A binder to this site on a copper chaperone from a Betaproteobacteria bacterium had to cover an exposed β-sheet and its flanking loops and helices, a surface on which a few aliphatic side chains were interspersed with hydroxyl groups and charges of both signs. The chemical problem was to bury the nonpolar parts without leaving the polar groups stripped of water and lacking a partner.

Target sequence: MKTLVVAIEGMHCDGCAGTIQGLLAVEDGIKASTVSFKEGRARVLYDPAVIGESRIVAAIEKAGYKVVSAA

Starting design, a helical minibinder of 90 residues: PSVDDAWDVLWAIMARNVDRIDALRRRGEASREALRAIAADARREWEAVLADPEYRRLLEMSVSESETPEDIVESLVAQLERHVEKVLAQ

Computed backbone of the complex, before any changes:
């Protein structure tokens, strides 16, 4: 298990955070996630044997949010 | 501690308990009772973090005005319980 912390631009309300969390929750290999609109960050617990960081970032960006950093 | 430190503590509890659940599944020992007990223990661990006023204050700084640190714990518990149900369905 690994944690990815993603800095996200474009979140302007709790509804945006909920949308991102919902998108992450359906990805195979993601075990848990939390999204804070106030911090502009997501924390993602994932299985690197199943899903990679690039896929996680892509899922967020497909929803229309800009990923500023991921580590 | 920082806000990031407080989140790291909460997240370490999630990561450890997901590993515990997955280990039981791999051993063929993932009964409903055993997995629900892990989730209950995790809730107690998260609640203990909130009992520390310094961590509570830090987490209050990270939530919107419509949320509380208790909402963070409820969200974490709900996700862990969803993982439990996913494992039980396998």
């Amino acid at each position: 298990m690994k944690t990815l912390v993603v800095a996200i631009e474009g979140m302007h309300c709790d509804g945006c955070a909920g949308t991102i969390q919902g998108l992450l929750a359906v990805e195979d290999g993601i075990k848990a996630s939390t999204v804070s609109f106030k911090e502009g960050r997501a924390r993602v617990l994932y299985d690197p044997a199943v899903i990679g960081e690039s896929r996680i970032v892509a899922a967020i960006e497909k929803a229309g949010y800009k990923v500023v950093s991921a580590a | 501690p920082s806000v990031d430190d407080a989140w790291d503590v909460l997240w370490a509890i999630m990561a450890r308990n997901v590993d515990r659940i997955d280990a039981l599944r791999r051993r063929g020992e993932a009964s409903r009772e055993a997995l629900r007990a892990i989730a209950a223990d995790a809730r107690r661990e998260w609640e203990a973090v909130l009992a520390d006023p310094e961590y509570r204050r830090l987490l209050e700084m990270s939530v919107s005005e419509s949320e509380t640190p208790e909402d963070i714990v409820e969200s974490l518990v709900a996700q862990l319980e969803r993982h439990v149900e996913k494992v039980l369905a396998q």

All structures and binding outcomes described here were predicted by computer, and none was measured.

In the starting design, helix 1 of the binder lay across the target's sheet. Binder D4 formed salt bridges with target R41 and R43, while binder W7, W11, M14, A15 and V18 covered a patch that included target A32, T34 and L45. The end of helix 3 and the following loop met target S36, K38, E39 and D14, and helix 4 lay against target K31 to S33. Every substitution was made in the binder, and each design was compared with its parent, the best design up to that point.

Relative to the starting design, S62->G together with V63->L strengthened the predicted association. At the end of helix 3, binder S62 had leaned on target E39 and made a backbone hydrogen bond to target S36. G62 kept that bond and added main-chain bonds to target F37 and K38. In the adjoining loop, V63 had grazed target K38, and L63 grazed F37 as well. Removing the serine side chain may have let the backbones approach more closely, but the substitutions were not tested separately. Both were carried forward.

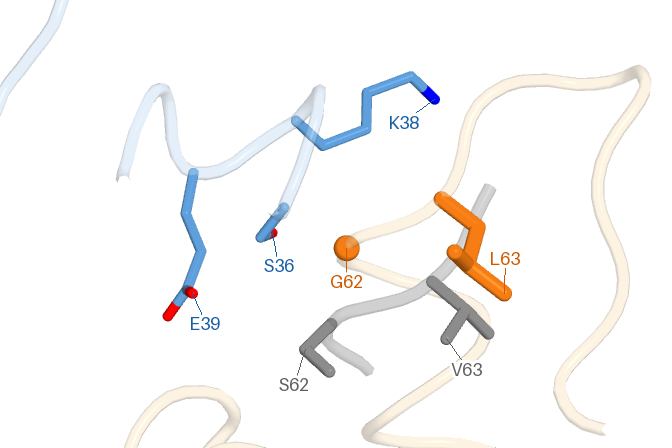
S62->G and V63->L are shown with target S36, K38 and E39, with old side chains in gray, new ones in orange and target residues in blue. Throughout, dashed lines are the polar contacts of just the one model drawn; the text follows the consensus of the predictions, so the two can differ.

For S66->N combined with Q79->N, the computed result was weaker binding. Binder S66, in the loop, had rested against target D14, whereas N66 had no lasting contact. On helix 4, N79 retained both the packing of Q79 against target A32 and its hydrogen bond to the backbone of target S33. The lost loop contact or a poorer reach by the shorter amide could have been responsible, and the parent was retained.

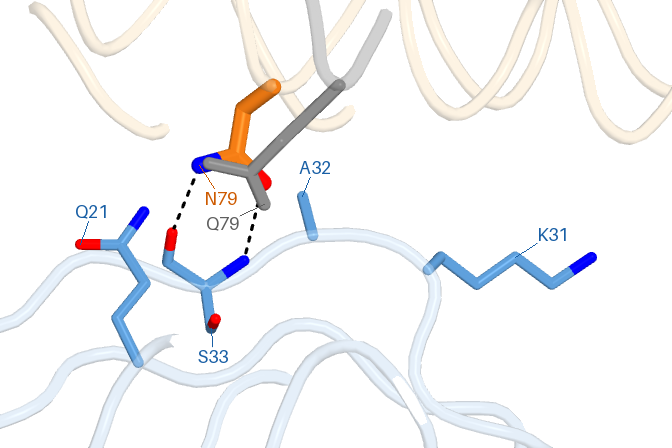
Q79->N is shown with target Q21, K31, A32 and S33.

With L76->I, predicted binding decreased. Binder L76 on helix 4 had made only glancing contact with target S33 and T34, and I76 reached T34 alone. Isoleucine branches closer to the backbone and suits a helix less well than leucine, which may have mattered, although so small a contact change did not establish a cause. L76 was kept.

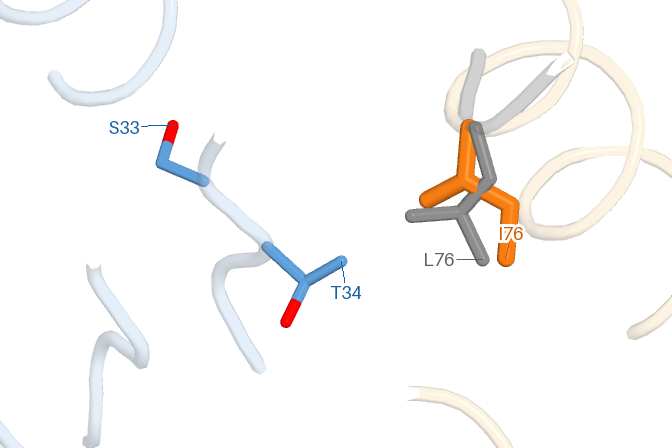
L76->I is shown with target S33 and T34.

Following W11->S, the modelled complex showed impaired binding. The indole of binder W11, in the middle of helix 1, had hydrogen-bonded to target T3 and covered T3, A32 to T34 and R43 to L45. S11 hydrogen-bonded to target T34 but packed only against R43. Other binder residues picked up contacts, including A15 with target L45 and L76 with T34, yet these apparently could not replace a ring spanning neighboring strands. The substitution was discarded.

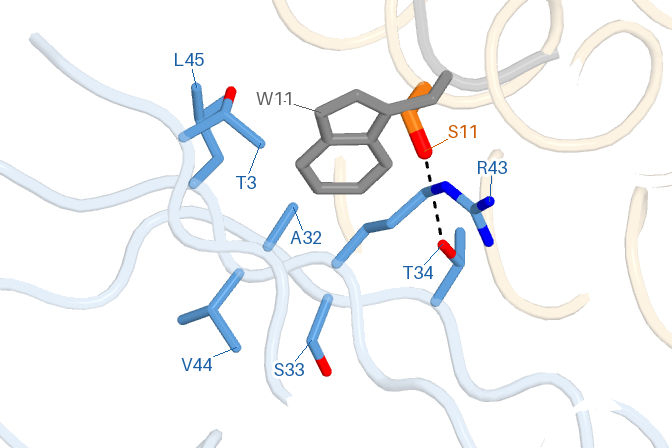
W11->S is shown with target T3, A32 to T34 and R43 to L45.

The predicted outcome of V3->D was a loss of affinity. Near the start of helix 1, binder V3 had packed against target E39, which D3 only brushed. The substitution gave up a nonpolar contact and placed a carboxylate near another carboxylate, so poorer packing and charge repulsion were both plausible causes. Valine remained.

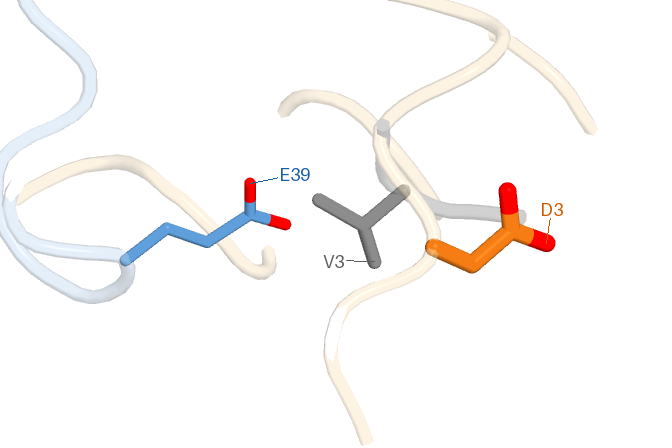
V3->D is shown with target E39.

The L63->R substitution appeared to hurt badly, with a large fall in predicted binding. Binder L63 had been in light contact with target F37 and K38, and R63 stayed near K38 alone. The neighboring G62 also lost its main-chain hydrogen bonds to both residues. A positive charge near the target's lysine may have been unfavorable, or leucine may have supported the loop conformation that presented the glycine backbone. L63 was retained.

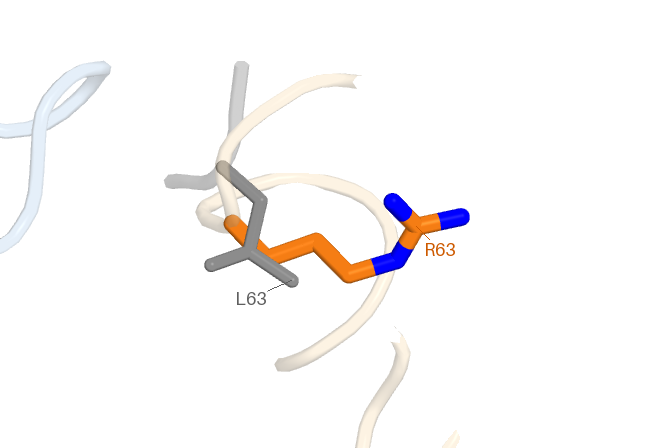
L63->R is shown, with no target residue close enough to be drawn.

Relative to the parent, D22->W with S75->N left the predicted association essentially unaltered. Binder D22 on helix 1 had only skimmed target M1 in this parent, and the much larger W22 found no stable partner. On helix 4, N75 hydrogen-bonded to target Q21 just as S75 had. Elsewhere, binder H83 gained a bond to the backbone of target K31, while G62 lost its bond to F37. The exchange brought no net advantage, and neither substitution was adopted.

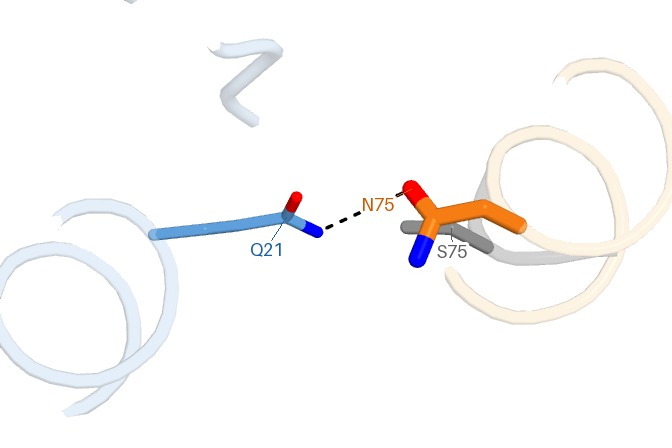
S75->N is shown with target Q21.

For W11->F, the calculation gave tighter binding. Binder F11 lacked the indole's hydrogen bond to target T3 and its contact with A32, but still covered target T3, S33, T34 and R43 to L45. Along the same helix, M14 gained contact with target L45, V18 with M1 and W7 with R43, while D4 no longer lay close to the like-charged E39. Contacts of binder V3 with E39 and of W7 with target V35 were lost. The smaller ring may have let helix 1 settle better on the sheet while preserving the coverage that serine had lacked. This design became the parent.

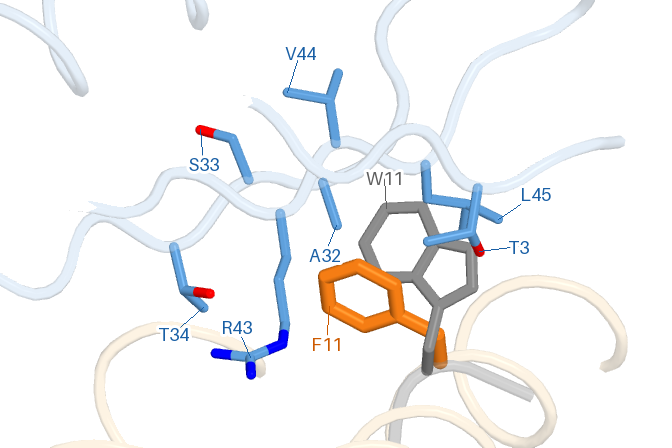
W11->F is shown with target T3, A32 to T34 and R43 to L45, with the old binder laid onto the new pose.

Predicted binding declined with M14->Q. Binder M14 on helix 1 had lain against the nonpolar side chains of target A32 and L45. Q14 kept the A32 contact and hydrogen-bonded to target T34, but no longer reached L45. Binder M61 also lost its backbone bond to target K38, and Q79 its packing on A32. The cost of placing an amide on this hydrophobic patch probably outweighed both the new hydrogen bond and a new salt bridge from binder D8 to target R43. Methionine was kept.

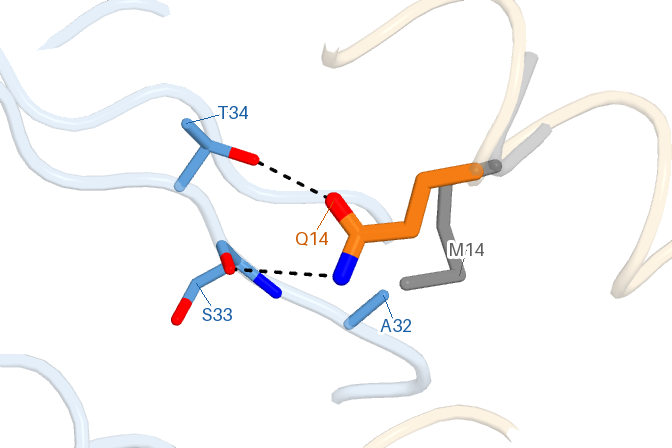
M14->Q is shown with target A32, S33 and T34, with the old binder laid onto the new pose.

After E67->L, the complex was predicted to bind less well. Binder E67, in the loop, had no persistent target contact in this parent, and L67 made only marginal contact with target D14. Removing an acid from the vicinity of D14 might have seemed helpful, but the contacts offered no clear explanation for the decline. The parent stood.

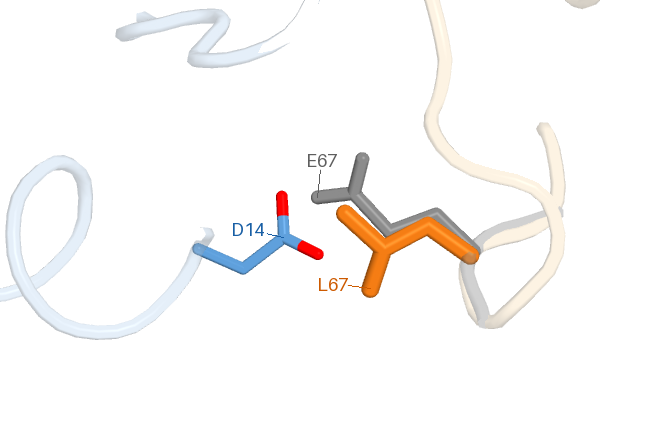
E67->L is shown with target D14.

For F11->Y, the predicted outcome was a gain of affinity. Binder F11 had offered the sheet only a nonpolar ring. Y11 still packed against target T34, R43 and L45, and added hydrogen bonds to the side chain of T34 and the backbones of T34 and R43. These apparently outweighed the lost packing against target T3, S33 and V44 and the loss of the bond from binder S75 to target Q21. Serine had also bonded to T34 without success, so the advantage probably lay in combining a ring with a hydroxyl that could reach the strand backbones. Y11 was carried forward.

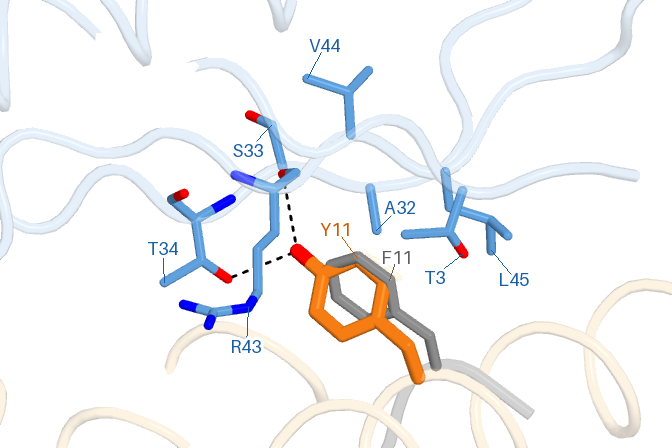
F11->Y is shown with target T3, A32 to T34 and R43 to L45.

The G62->Q substitution seemed to hurt predicted binding. Binder Q62 packed against target E39 but lacked the backbone hydrogen bond that G62 had made to target S36, and the nearby binder S64 lost its bond to target D14. The original serine had preserved the S36 bond, which suggested that this position accommodated small residues but that a long side chain displaced the backbone. Glycine was retained.

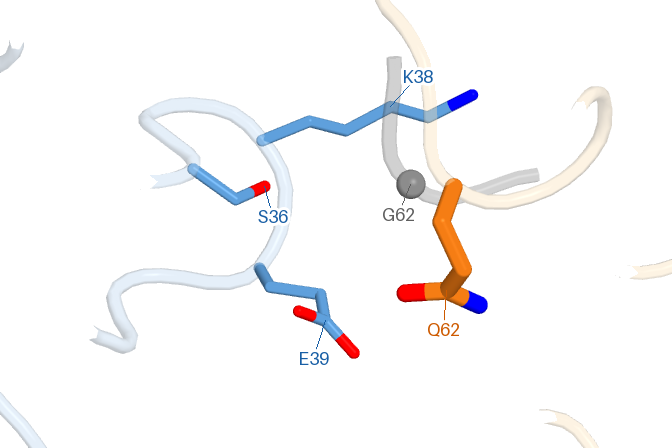
G62->Q is shown with target S36, K38 and E39.

Compared with the parent, A15->L greatly weakened the predicted association. Both alanine and leucine at this helix 1 position contacted target L45, so the added bulk reached no new partner. Binder M61 lost its backbone bond to target K38 and binder D4 came close to the like-charged target E39, although binder S66 gained a bond to target D14. These distant changes suggested that leucine was too large for the space over L45 and shifted the whole binder. A15 was kept.

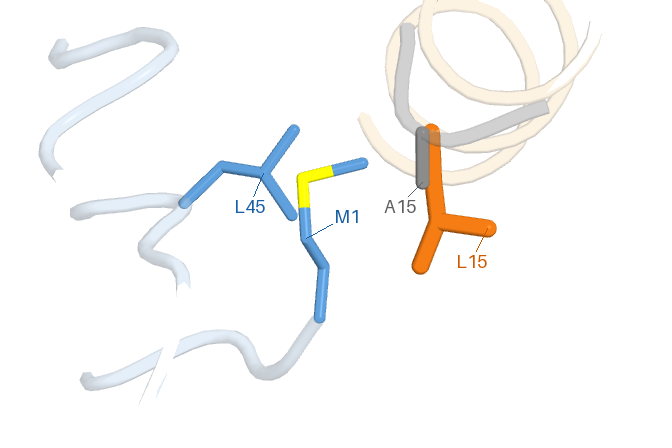
A15->L is shown with target M1 and L45.

When E67->L was made again, now in the Y11 parent, computed binding was about the same. As before, a glutamate with no persistent contact gave way to a leucine that just reached target D14. Binder S75 regained its bond to target Q21, and binder H83 packed against target K31. These may have offset a penalty like that seen earlier, but leucine gave no benefit in either background and was not adopted.

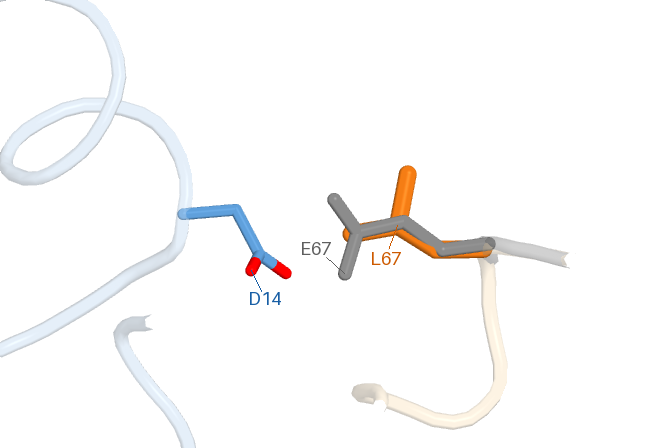
E67->L is shown with target D14.

With E81->K, there was no appreciable change in predicted binding. Neither residue at this helix 4 position of the binder engaged the target, and the other contacts were unaffected. The charge reversal was presumably tolerated because it lay outside the interface. The parent was unchanged.

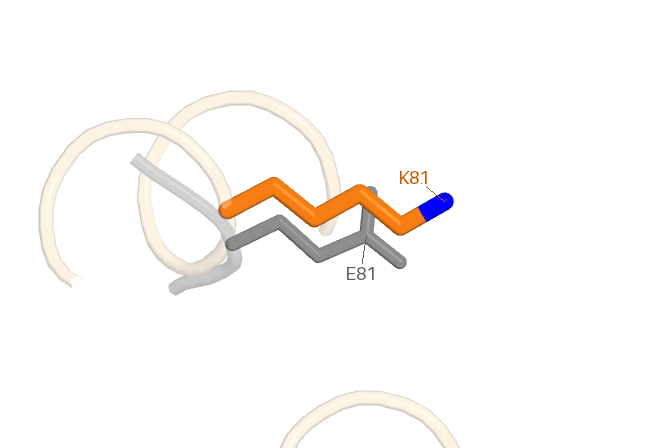
E81->K is shown, with no target residue close enough to be drawn.

Following W7->Q, the modelled complex bound more weakly. Binder W7, one helical turn from Y11, had covered target T34 and R43, whereas Q7 contacted only R43. Binder D8 gained a salt bridge to R43, S75 bonded to target Q21, and S66 replaced S64 as the partner of target D14. These polar contacts apparently did not compensate for losing the broad indole surface, and tryptophan was retained.

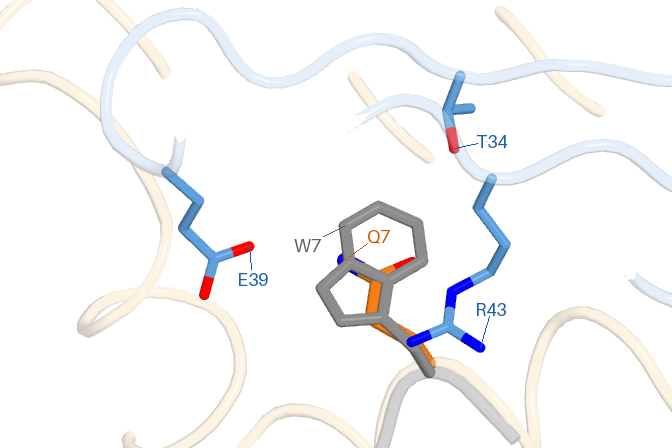
W7->Q is shown with target T34, E39 and R43.

The predicted outcome of Y11->F together with R82->M was lower affinity. Binder F11 recovered its wider packing on the sheet but gave up the tyrosine's hydrogen bonds to target T34 and R43. On helix 4, R82 had grazed target A25, and M82 made no lasting contact. The result agreed with the earlier isolated comparison of phenylalanine and tyrosine, although a contribution from R82->M could not be excluded. Neither substitution was kept.

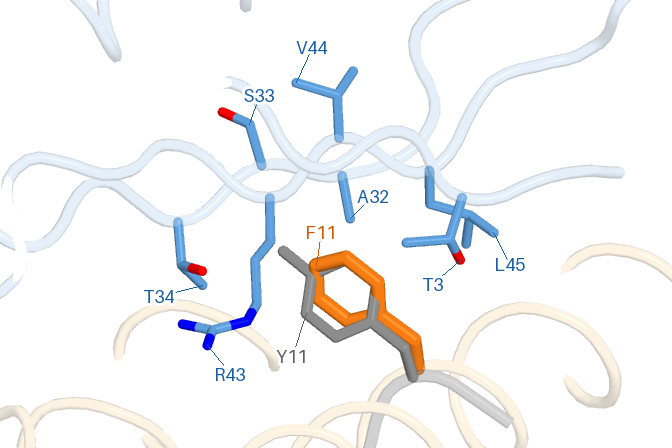
Y11->F is shown with target T3, A32 to T34 and R43 to L45.

The best design overall therefore carried W11->Y, reached by way of phenylalanine, along with S62->G and V63->L. Its predicted binding was far better than that of the starting design, and its interface was modelled with confidence.

Final design: PSVDDAWDVLYAIMARNVDRIDALRRRGEASREALRAIAADARREWEAVLADPEYRRLLEMGLSESETPEDIVESLVAQLERHVEKVLAQ

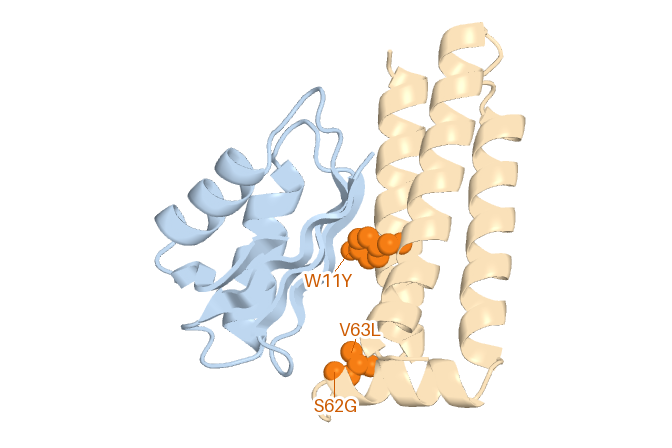
The whole final complex is shown with the target in pale blue, the binder in pale orange and the side chains that differ from the start as orange spheres.

Taken together, the predictions favored a binder whose helix 1 covered the sheet around target T34, R43 and L45 with closely fitting side chains. Binder position 11 needed an aromatic ring, preferably tyrosine, whose hydroxyl could bond to the strands. It was best flanked by a large aromatic residue at position 7, a flexible nonpolar methionine at 14 and a small alanine at 15. At the loop containing target S36 to K38, the predictions favored glycine at binder position 62 paired with leucine at 63, with the backbones of M61 and G62 bonded to the target. Binder D4 against target R41 and R43, V18 against M1 and K31, S64 against D14, and Q79 against A32 and S33 completed the modelled interface, though none was tested alone.

The predictions disfavored small or polar replacements for the packing residues at binder positions 7, 11 and 14, even when new hydrogen bonds or salt bridges appeared, and likewise a long side chain at 62, an acid at 3 and isoleucine at 76. Added bulk at position 15 and arginine at 63 carried the largest predicted penalties, while substitutions at the margins, such as those at 67 and 81, offered no predicted gain.